Designing a minibinder for the LTD domain of human prelamin-A/C

An arginine stands out on the target strand where this 93-residue minibinder docks: the binder's opening loop, first helix and sixth strand all meet it. Every structure and binding outcome here is computed, and none is measured.

Target sequence: SSFSQHARTSGRVAVEEVDEEGKFVRLRNKSNEDQSMGNWQIKRQNGDDPLLTYRFPPKFTLKAGQVVTIWAAGAGATHSPPTDLVWKAQNTWGCGNSLRTALINSTGEEVAMRKLVR

Starting binder: LAKFLDDELLKVRVFYLSGGVERTADLTAETPEEIAEKIVKIVEKYKATAVSAEAIGQPDVEMSASLSKDAKTLSISMRNKKKDIDFFDQHRF

Structure prediction before any mutation:
């Protein structure tokens, strides 16, 4: 019955929201500077399930103050960069009692995360 | 993920209202996650109806804590201004 979430951000871009039904992950550039995110990754760990990895396109910039939503294919969203990206290979981000979403930069460093626990 | 503090423990003073009485607790931990867990346990154990908190002796650390009016949602924010690291926690009882 209890539900908690926590997040940590050590760069310009935060994991702002993770959909509990597995439809999307939303990131925000919380800074006043644009962030080049080409080939960055999102790694998703749902409980003990195999790790999921999404890779950003080779050229993608998240402008200062803006959000981007990365939709799973099954969510029915339209791919419309720069605000909406669709992960065509993955029907759902998944659901469960422990959902960890981490943003990985181009050098392999984890720079943000959000975890939901119920 | 970068450490919130490099060479020291987090030190936090928590103020909470329990049974109409104002109380305090001083907490130490290595991570903001641990501080948040300890505050959750204080709220549960003492059935707190109000909460606030501040960092002790750490001028680069900003924090806030609050409990919703119905005492069902605890929110905690911490920021290390020097390292530019943000932490957020929300717990629903």
């Amino acid at each position: 019955s209890s539900f908690s979430q926590h997040a940590r951000t050590s760069g310009r871009v935060a994991v702002e929201e993770v959909d509990e039904e597995g439809k999307f992950v939303r990131l925000r550039n919380k800074s006043n500077e644009d962030q080049s995110m080409g080939n960055w990754q999102i790694k998703r760990q749902n409980g003990d399930d195999p790790l999921l990895t999404y890779r950003f396109p080779p050229k993608f910039t998240l402008k200062a103050g803006q959000v981007v939503t990365i939709w799973a294919a099954g969510a029915g969203a339209t791919h419309s960069p720069p605000t909406d990206l669709v992960w065509k290979a993955q029907n759902t981000w998944g659901c469960g009692n422990s959902l960890r979403t981490a943003l990985i930069n181009s050098t392999g460093e984890e720079v943000a995360m959000r975890k939901l626990v119920r | 993920l970068a450490k919130f503090l490099d060479d020291e423990l987090l030190k936090v003073r928590v103020f909470y209202l329990s049974g109409g009485v104002e109380r305090t607790a001083d907490l130490t931990a290595e991570t903001p996650e641990e501080i948040a867990e300890k505050i959750v346990k204080i709220v549960e154990k003492y059935k707190a109806t109000a909460v606030s908190a501040e960092a002790i002796g750490q001028p680069d650390v900003e924090m806030s804590a609050s409990l919703s009016k119905d005492a069902k949602t605890l929110s905690i924010s911490m920021r290390n201004k020097k390292k530019d690291i943000d932490f957020f926690d929300q717990h629903r009882f």

That arginine is target Arg8. The binder's sixth strand pairs with the target's backbone from Phe3 to Thr9. Each candidate edits the baseline, the best binder so far, and its edits carry forward only if it becomes the new baseline.

1. Q: Lys3, in the opening loop, grazes target Arg8. What happens to binding with proline in its place? A: Predicted binding stays put. Proline also just brushes the arginine, suggesting that the lysine's charge and flexibility matter little.

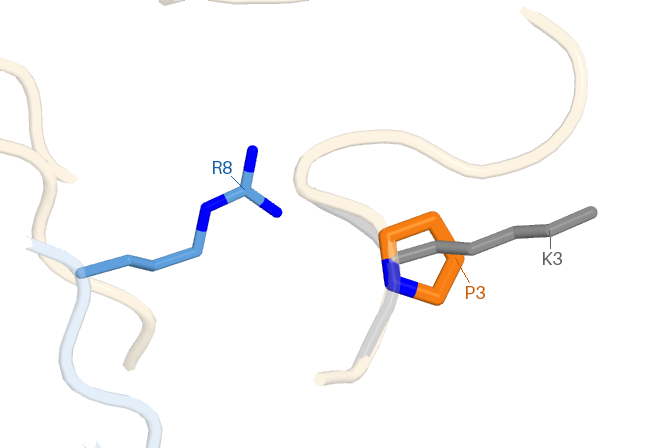
Proline (orange) in place of Lys3 (gray), with target Arg8 (blue). Only one of the repeated predictions is pictured each time, with dashes for its possible hydrogen bonds; some don't hold up in repeat predictions, and the text doesn't count them.

2. Q: Loop residue Phe4 brushes target Arg8, while sixth-strand Arg92 rests against target Phe3 and pairs with its backbone. How would valine in place of Phe4 and isoleucine in place of Arg92 change the interaction? A: It would weaken greatly in the prediction. No reliable bound arrangement emerges, so contacts cannot show which edit is responsible.

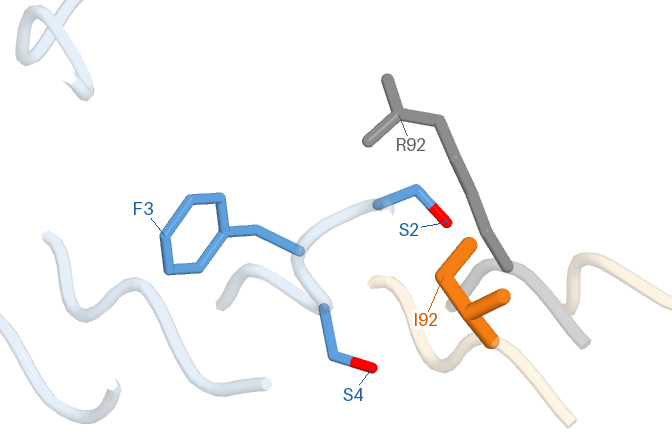
Isoleucine in place of Arg92, with target Ser2, Phe3 and Ser4.

3. Q: Loop residue Leu1 nestles against target Arg8, Glu110 and Val111. Sixth-strand Asp86 pairs with target Thr9 and forms a salt bridge with target Lys30. Do tyrosine in place of Leu1 and alanine in place of Asp86 weaken or strengthen association? A: They weaken the predicted association. Tyrosine only skims the surface, and alanine keeps the backbone bond but loses the bridge. Either loss could matter, as could binder Arg92 parting from target Phe3.

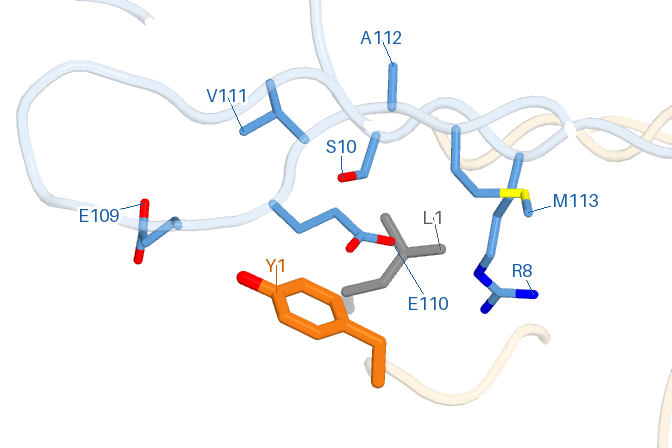
Tyrosine in place of Leu1, with target Arg8, Ser10, Glu109, Glu110 and Val111.

4. Q: The loop backbone at Ala2 hydrogen-bonds to target Arg8, which also forms a salt bridge with the binder's first-helix Glu33. Does a candidate with glutamine in place of both outperform the baseline? A: No, it is predicted to underperform badly, with no dependable docking. Neutral glutamine cannot form that bridge, a plausible cause, but neither edit is tested alone.

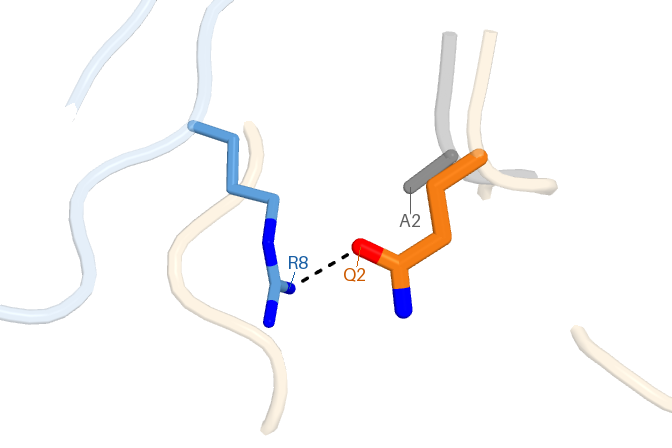
Glutamine in place of Ala2, with target Arg8 and the old binder laid onto the new pose.

5. Q: Leu1 lies against target Arg8, Glu110 and Val111. Does serine in its place make a poorer binder? A: Yes, a poorer one in the prediction. Serine scarcely reaches target Glu110, and binder Glu33 loses its salt bridge. Leucine's greasy side chain probably helps seat this corner of the present baseline.

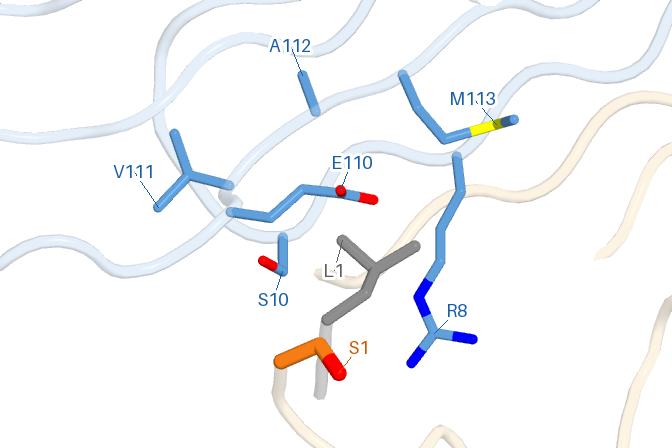
Serine in place of Leu1, with target Arg8, Glu110 and Val111.

6. Q: Leu1 covers that same patch, and sixth-strand Phe88 pairs with the backbone of target Ala7. With glutamine in place of Leu1 and asparagine in place of Phe88, does the binder retain less affinity? A: Yes, it is expected to retain less. Asparagine preserves the pairing, but glutamine merely grazes target Glu110 and binder Glu33 loses its bridge. The resemblance to candidate 5 suggests that losing leucine contributes.

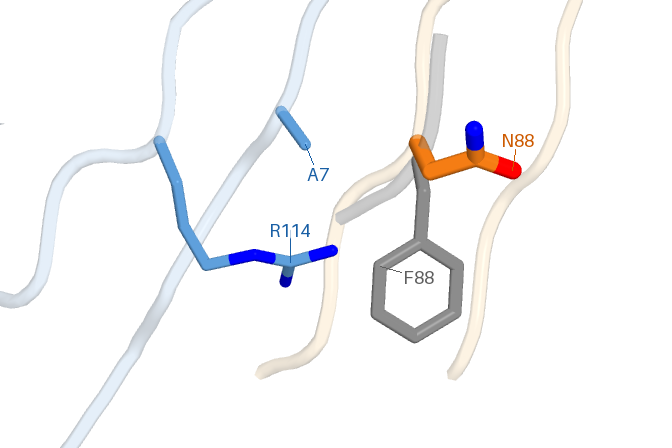
Asparagine in place of Phe88, with target Ala7 and Arg114.

7. Q: Arg92 leans on target Phe3 and bonds to its backbone. What happens with tryptophan in its place? A: Computed binding holds about level. Tryptophan preserves both the packing and the backbone bond, so arginine's charge seems dispensable here.

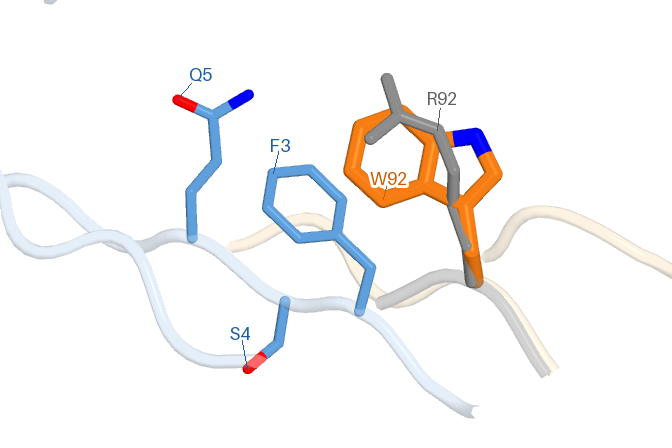
Tryptophan in place of Arg92, with target Phe3, Ser4 and Gln5.

8. Q: Phe88 pairs with target Ala7, and its strand neighbor Asp89 touches target His6. How would asparagine in place of Phe88 and tyrosine in place of Asp89 change the interaction? A: It would strengthen greatly in the prediction, and this becomes the baseline. Asparagine keeps the pairing. Tyrosine lies across target Ser4 and His6 and hydrogen-bonds to that serine, while binder Glu33 now meets the histidine too. The ring's broader coverage is a likely reason, although the edits arrive together.

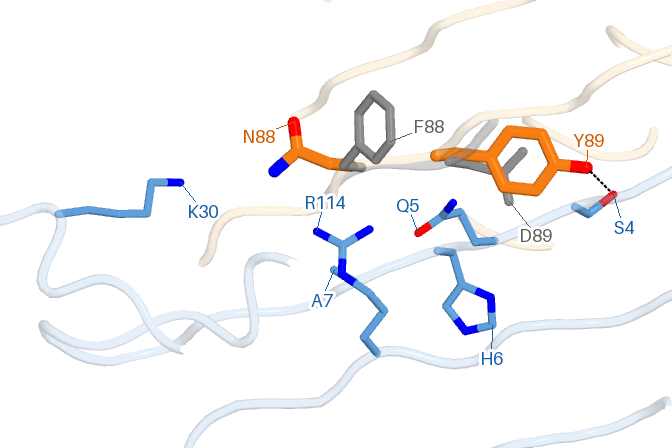
Asparagine and tyrosine in place of Phe88 and Asp89, with target Ser4, His6 and Ala7.

9. Q: Sixth-strand His91 hydrogen-bonds to target Ser4. Does arginine in its place weaken or strengthen association? A: It does neither, as modelled. Arginine lies along target Ser2 and Ser4 and moves the hydrogen bond to the former, while binder Arg92 nears the similarly charged target Arg118. Gains and costs may cancel.

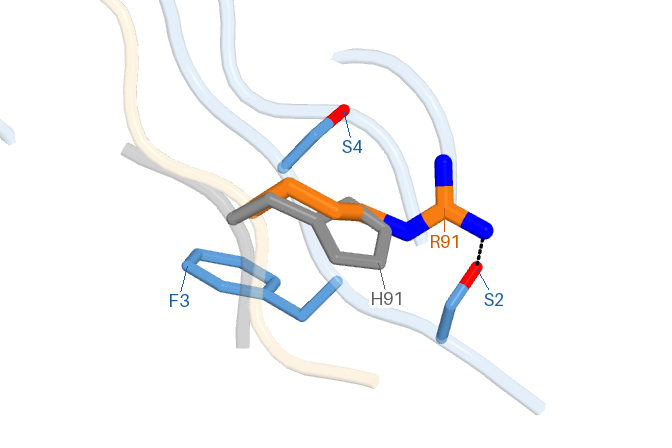
Arginine in place of His91, with target Ser2, Phe3 and Ser4.

10. Q: Asn88 pairs with target Ala7, and Tyr89 engages target Ser4 and His6. Does serine in place of Asn88, with histidine in place of Tyr89, outperform the baseline? A: No, they are predicted to perform alike. Serine maintains the pairing, and histidine holds target His6 but leaves target Ser4. A smaller ring may do much of tyrosine's job.

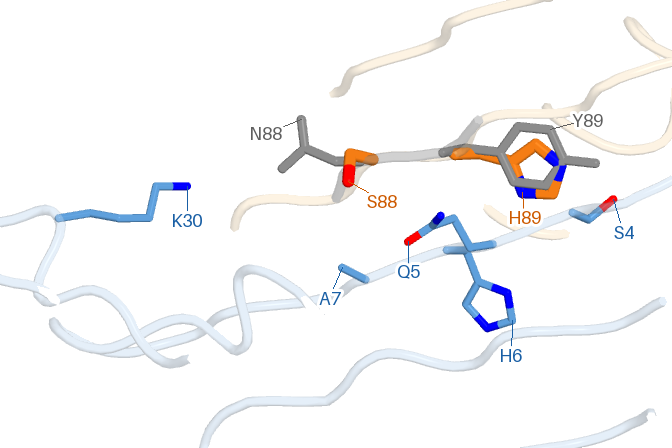
Serine and histidine in place of Asn88 and Tyr89, with target Ser4, His6 and Ala7.

11. Q: Sixth-strand Asp84 lightly touches target Thr9 and Ser10. Does serine in its place make a poorer binder? A: No, an equivalent one by computation. Serine's contact is just as faint, so this position probably contributes little.

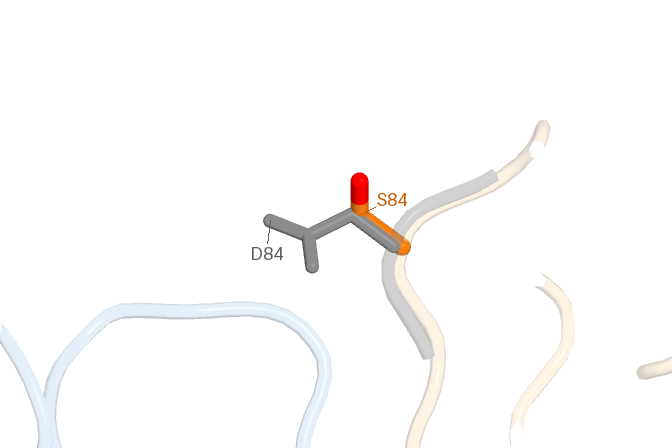
Serine in place of Asp84, with no target residue near enough to draw.

12. Q: Sixth-strand Gln90 bonds backbone to backbone with target Gln5. With serine in its place, does the binder retain less affinity? A: No, it holds slightly more predicted affinity and becomes the baseline. The backbone bond persists, and the contacts do not explain the small gain.

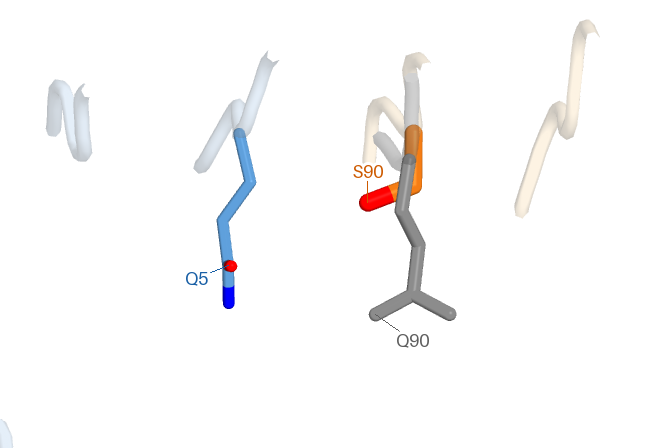
Serine in place of Gln90, with target Gln5.

13. Q: Leu1 rests on target Arg8, Glu110 and Val111, and Lys3 grazes that arginine. What happens with alanine in place of Leu1 and aspartate in place of Lys3? A: Predicted binding stays about the same. Both new residues make only glancing contact, and binder Glu33 and Asp86 lose their salt bridges. The contacts leave this tolerance unexplained; perhaps the edited strand lessens reliance on leucine, or the added negative charge near target Arg8 compensates.

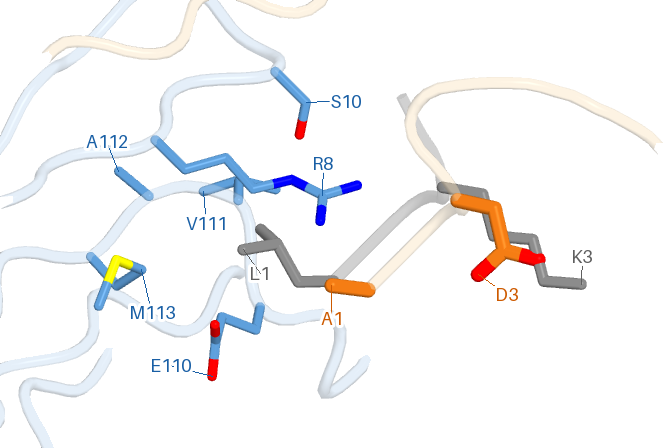
Alanine and aspartate in place of Leu1 and Lys3, with target Arg8, Glu110 and Val111.

14. Q: Tyr89 lies over target Ser4 and His6. How would histidine in its place, on its own, change the interaction? A: It would slightly weaken the modelled interaction. Histidine keeps only the contact with target His6. Together with candidate 10, this suggests that tyrosine's longer reach offers at most a modest advantage.

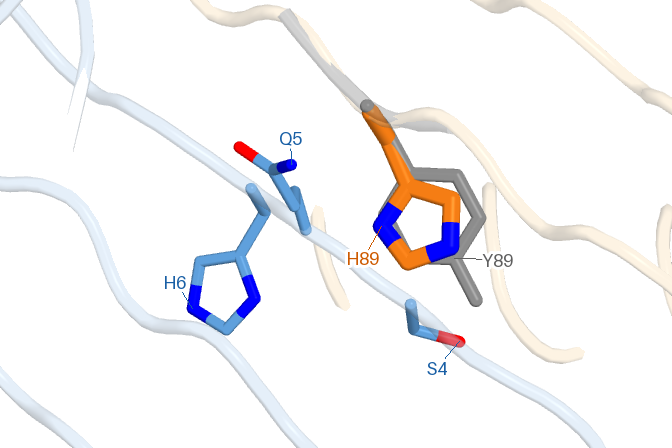
Histidine in place of Tyr89, with target Ser4, Gln5 and His6.

15. Q: Val21 in the second strand, Glu54 in the third, and Ser75 and Ser77 in the fifth make no lasting target contact. Does lysine in place of Val21, Glu54 and Ser77, with asparagine in place of Ser75, weaken or strengthen association? A: It strengthens the predicted association, and this becomes the baseline. The new residues also lack steady target contact, leaving the gain unexplained. Effects on the binder's sheet or overall charge are possible, and no single edit can be credited.

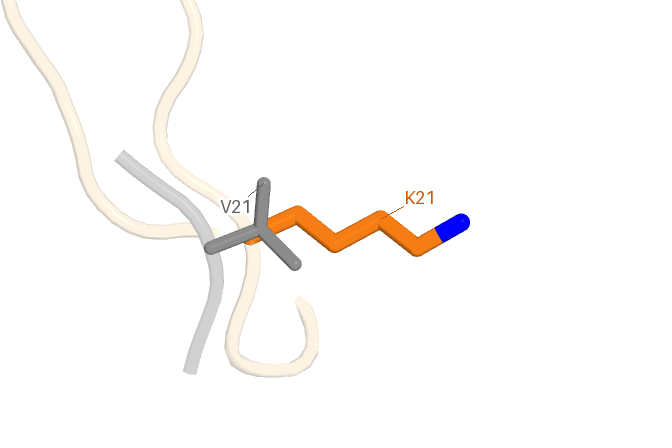
Lysine in place of Val21, with no target residue near enough to draw.

16. Q: Phe4 skims target Arg8, and Asn88 pairs with target Ala7. Does glutamine in place of Phe4, with valine in place of Asn88, outperform the baseline? A: No, it is predicted to underperform slightly. Valine keeps the pairing and adds packing against target Ala7, but glutamine makes no lasting contact and binder Leu1 slips from its patch to target Ser10. The loop's shift may outweigh the added packing.

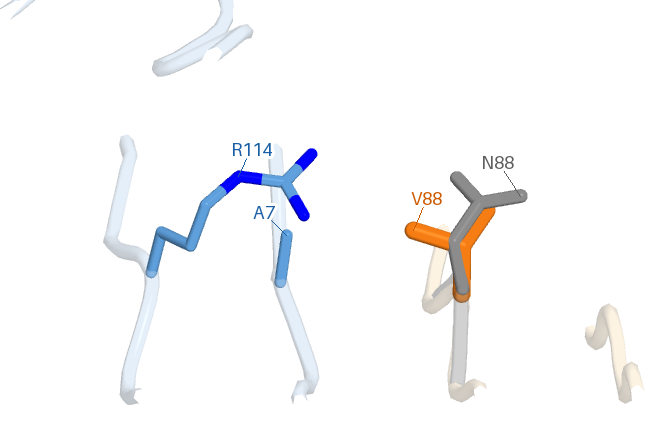
Valine in place of Asn88, with target Ala7 and Arg114.

The best design is candidate 15, predicted to bind far better than the start, with a confidently modelled interface. It carries Lys21, Lys54, Asn75, Lys77, Asn88, Tyr89 and Ser90.

Final binder: LAKFLDDELLKVRVFYLSGGKERTADLTAETPEEIAEKIVKIVEKYKATAVSAKAIGQPDVEMSASLSKDAKTLNIKMRNKKKDIDFNYSHRF

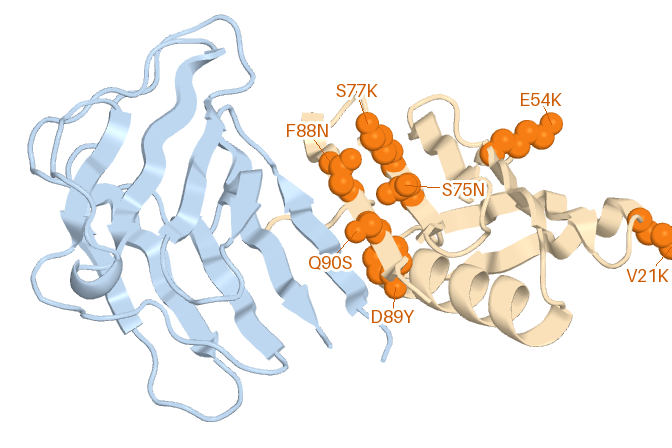
The final complex, with the target pale blue, the binder pale orange and side chains that differ from the start as orange spheres.

The predictions favor a binder strand whose positions 86, 88, 90 and 92 pair with target Thr9, Ala7, Gln5 and Phe3. These backbone bonds leave some freedom: small polar side chains serve at 88 and 90, and arginine or tryptophan at 92. Binder position 89 appears to favor a ring against target His6, with a slight preference for tyrosine, which also reaches target Ser4. Away from the interface, the lysine-rich set of edits is favored as a group.

Around target Arg8, the favored design keeps hydrophobic Leu1 and acidic Glu33, with its Asp86 facing target Lys30. The predictions argue against serine at binder position 1 and suggest caution in neutralizing either acid, although the later baseline tolerates losing these contacts. They weigh most heavily against valine at binder position 4 combined with isoleucine at 92, and against glutamine at both 2 and 33.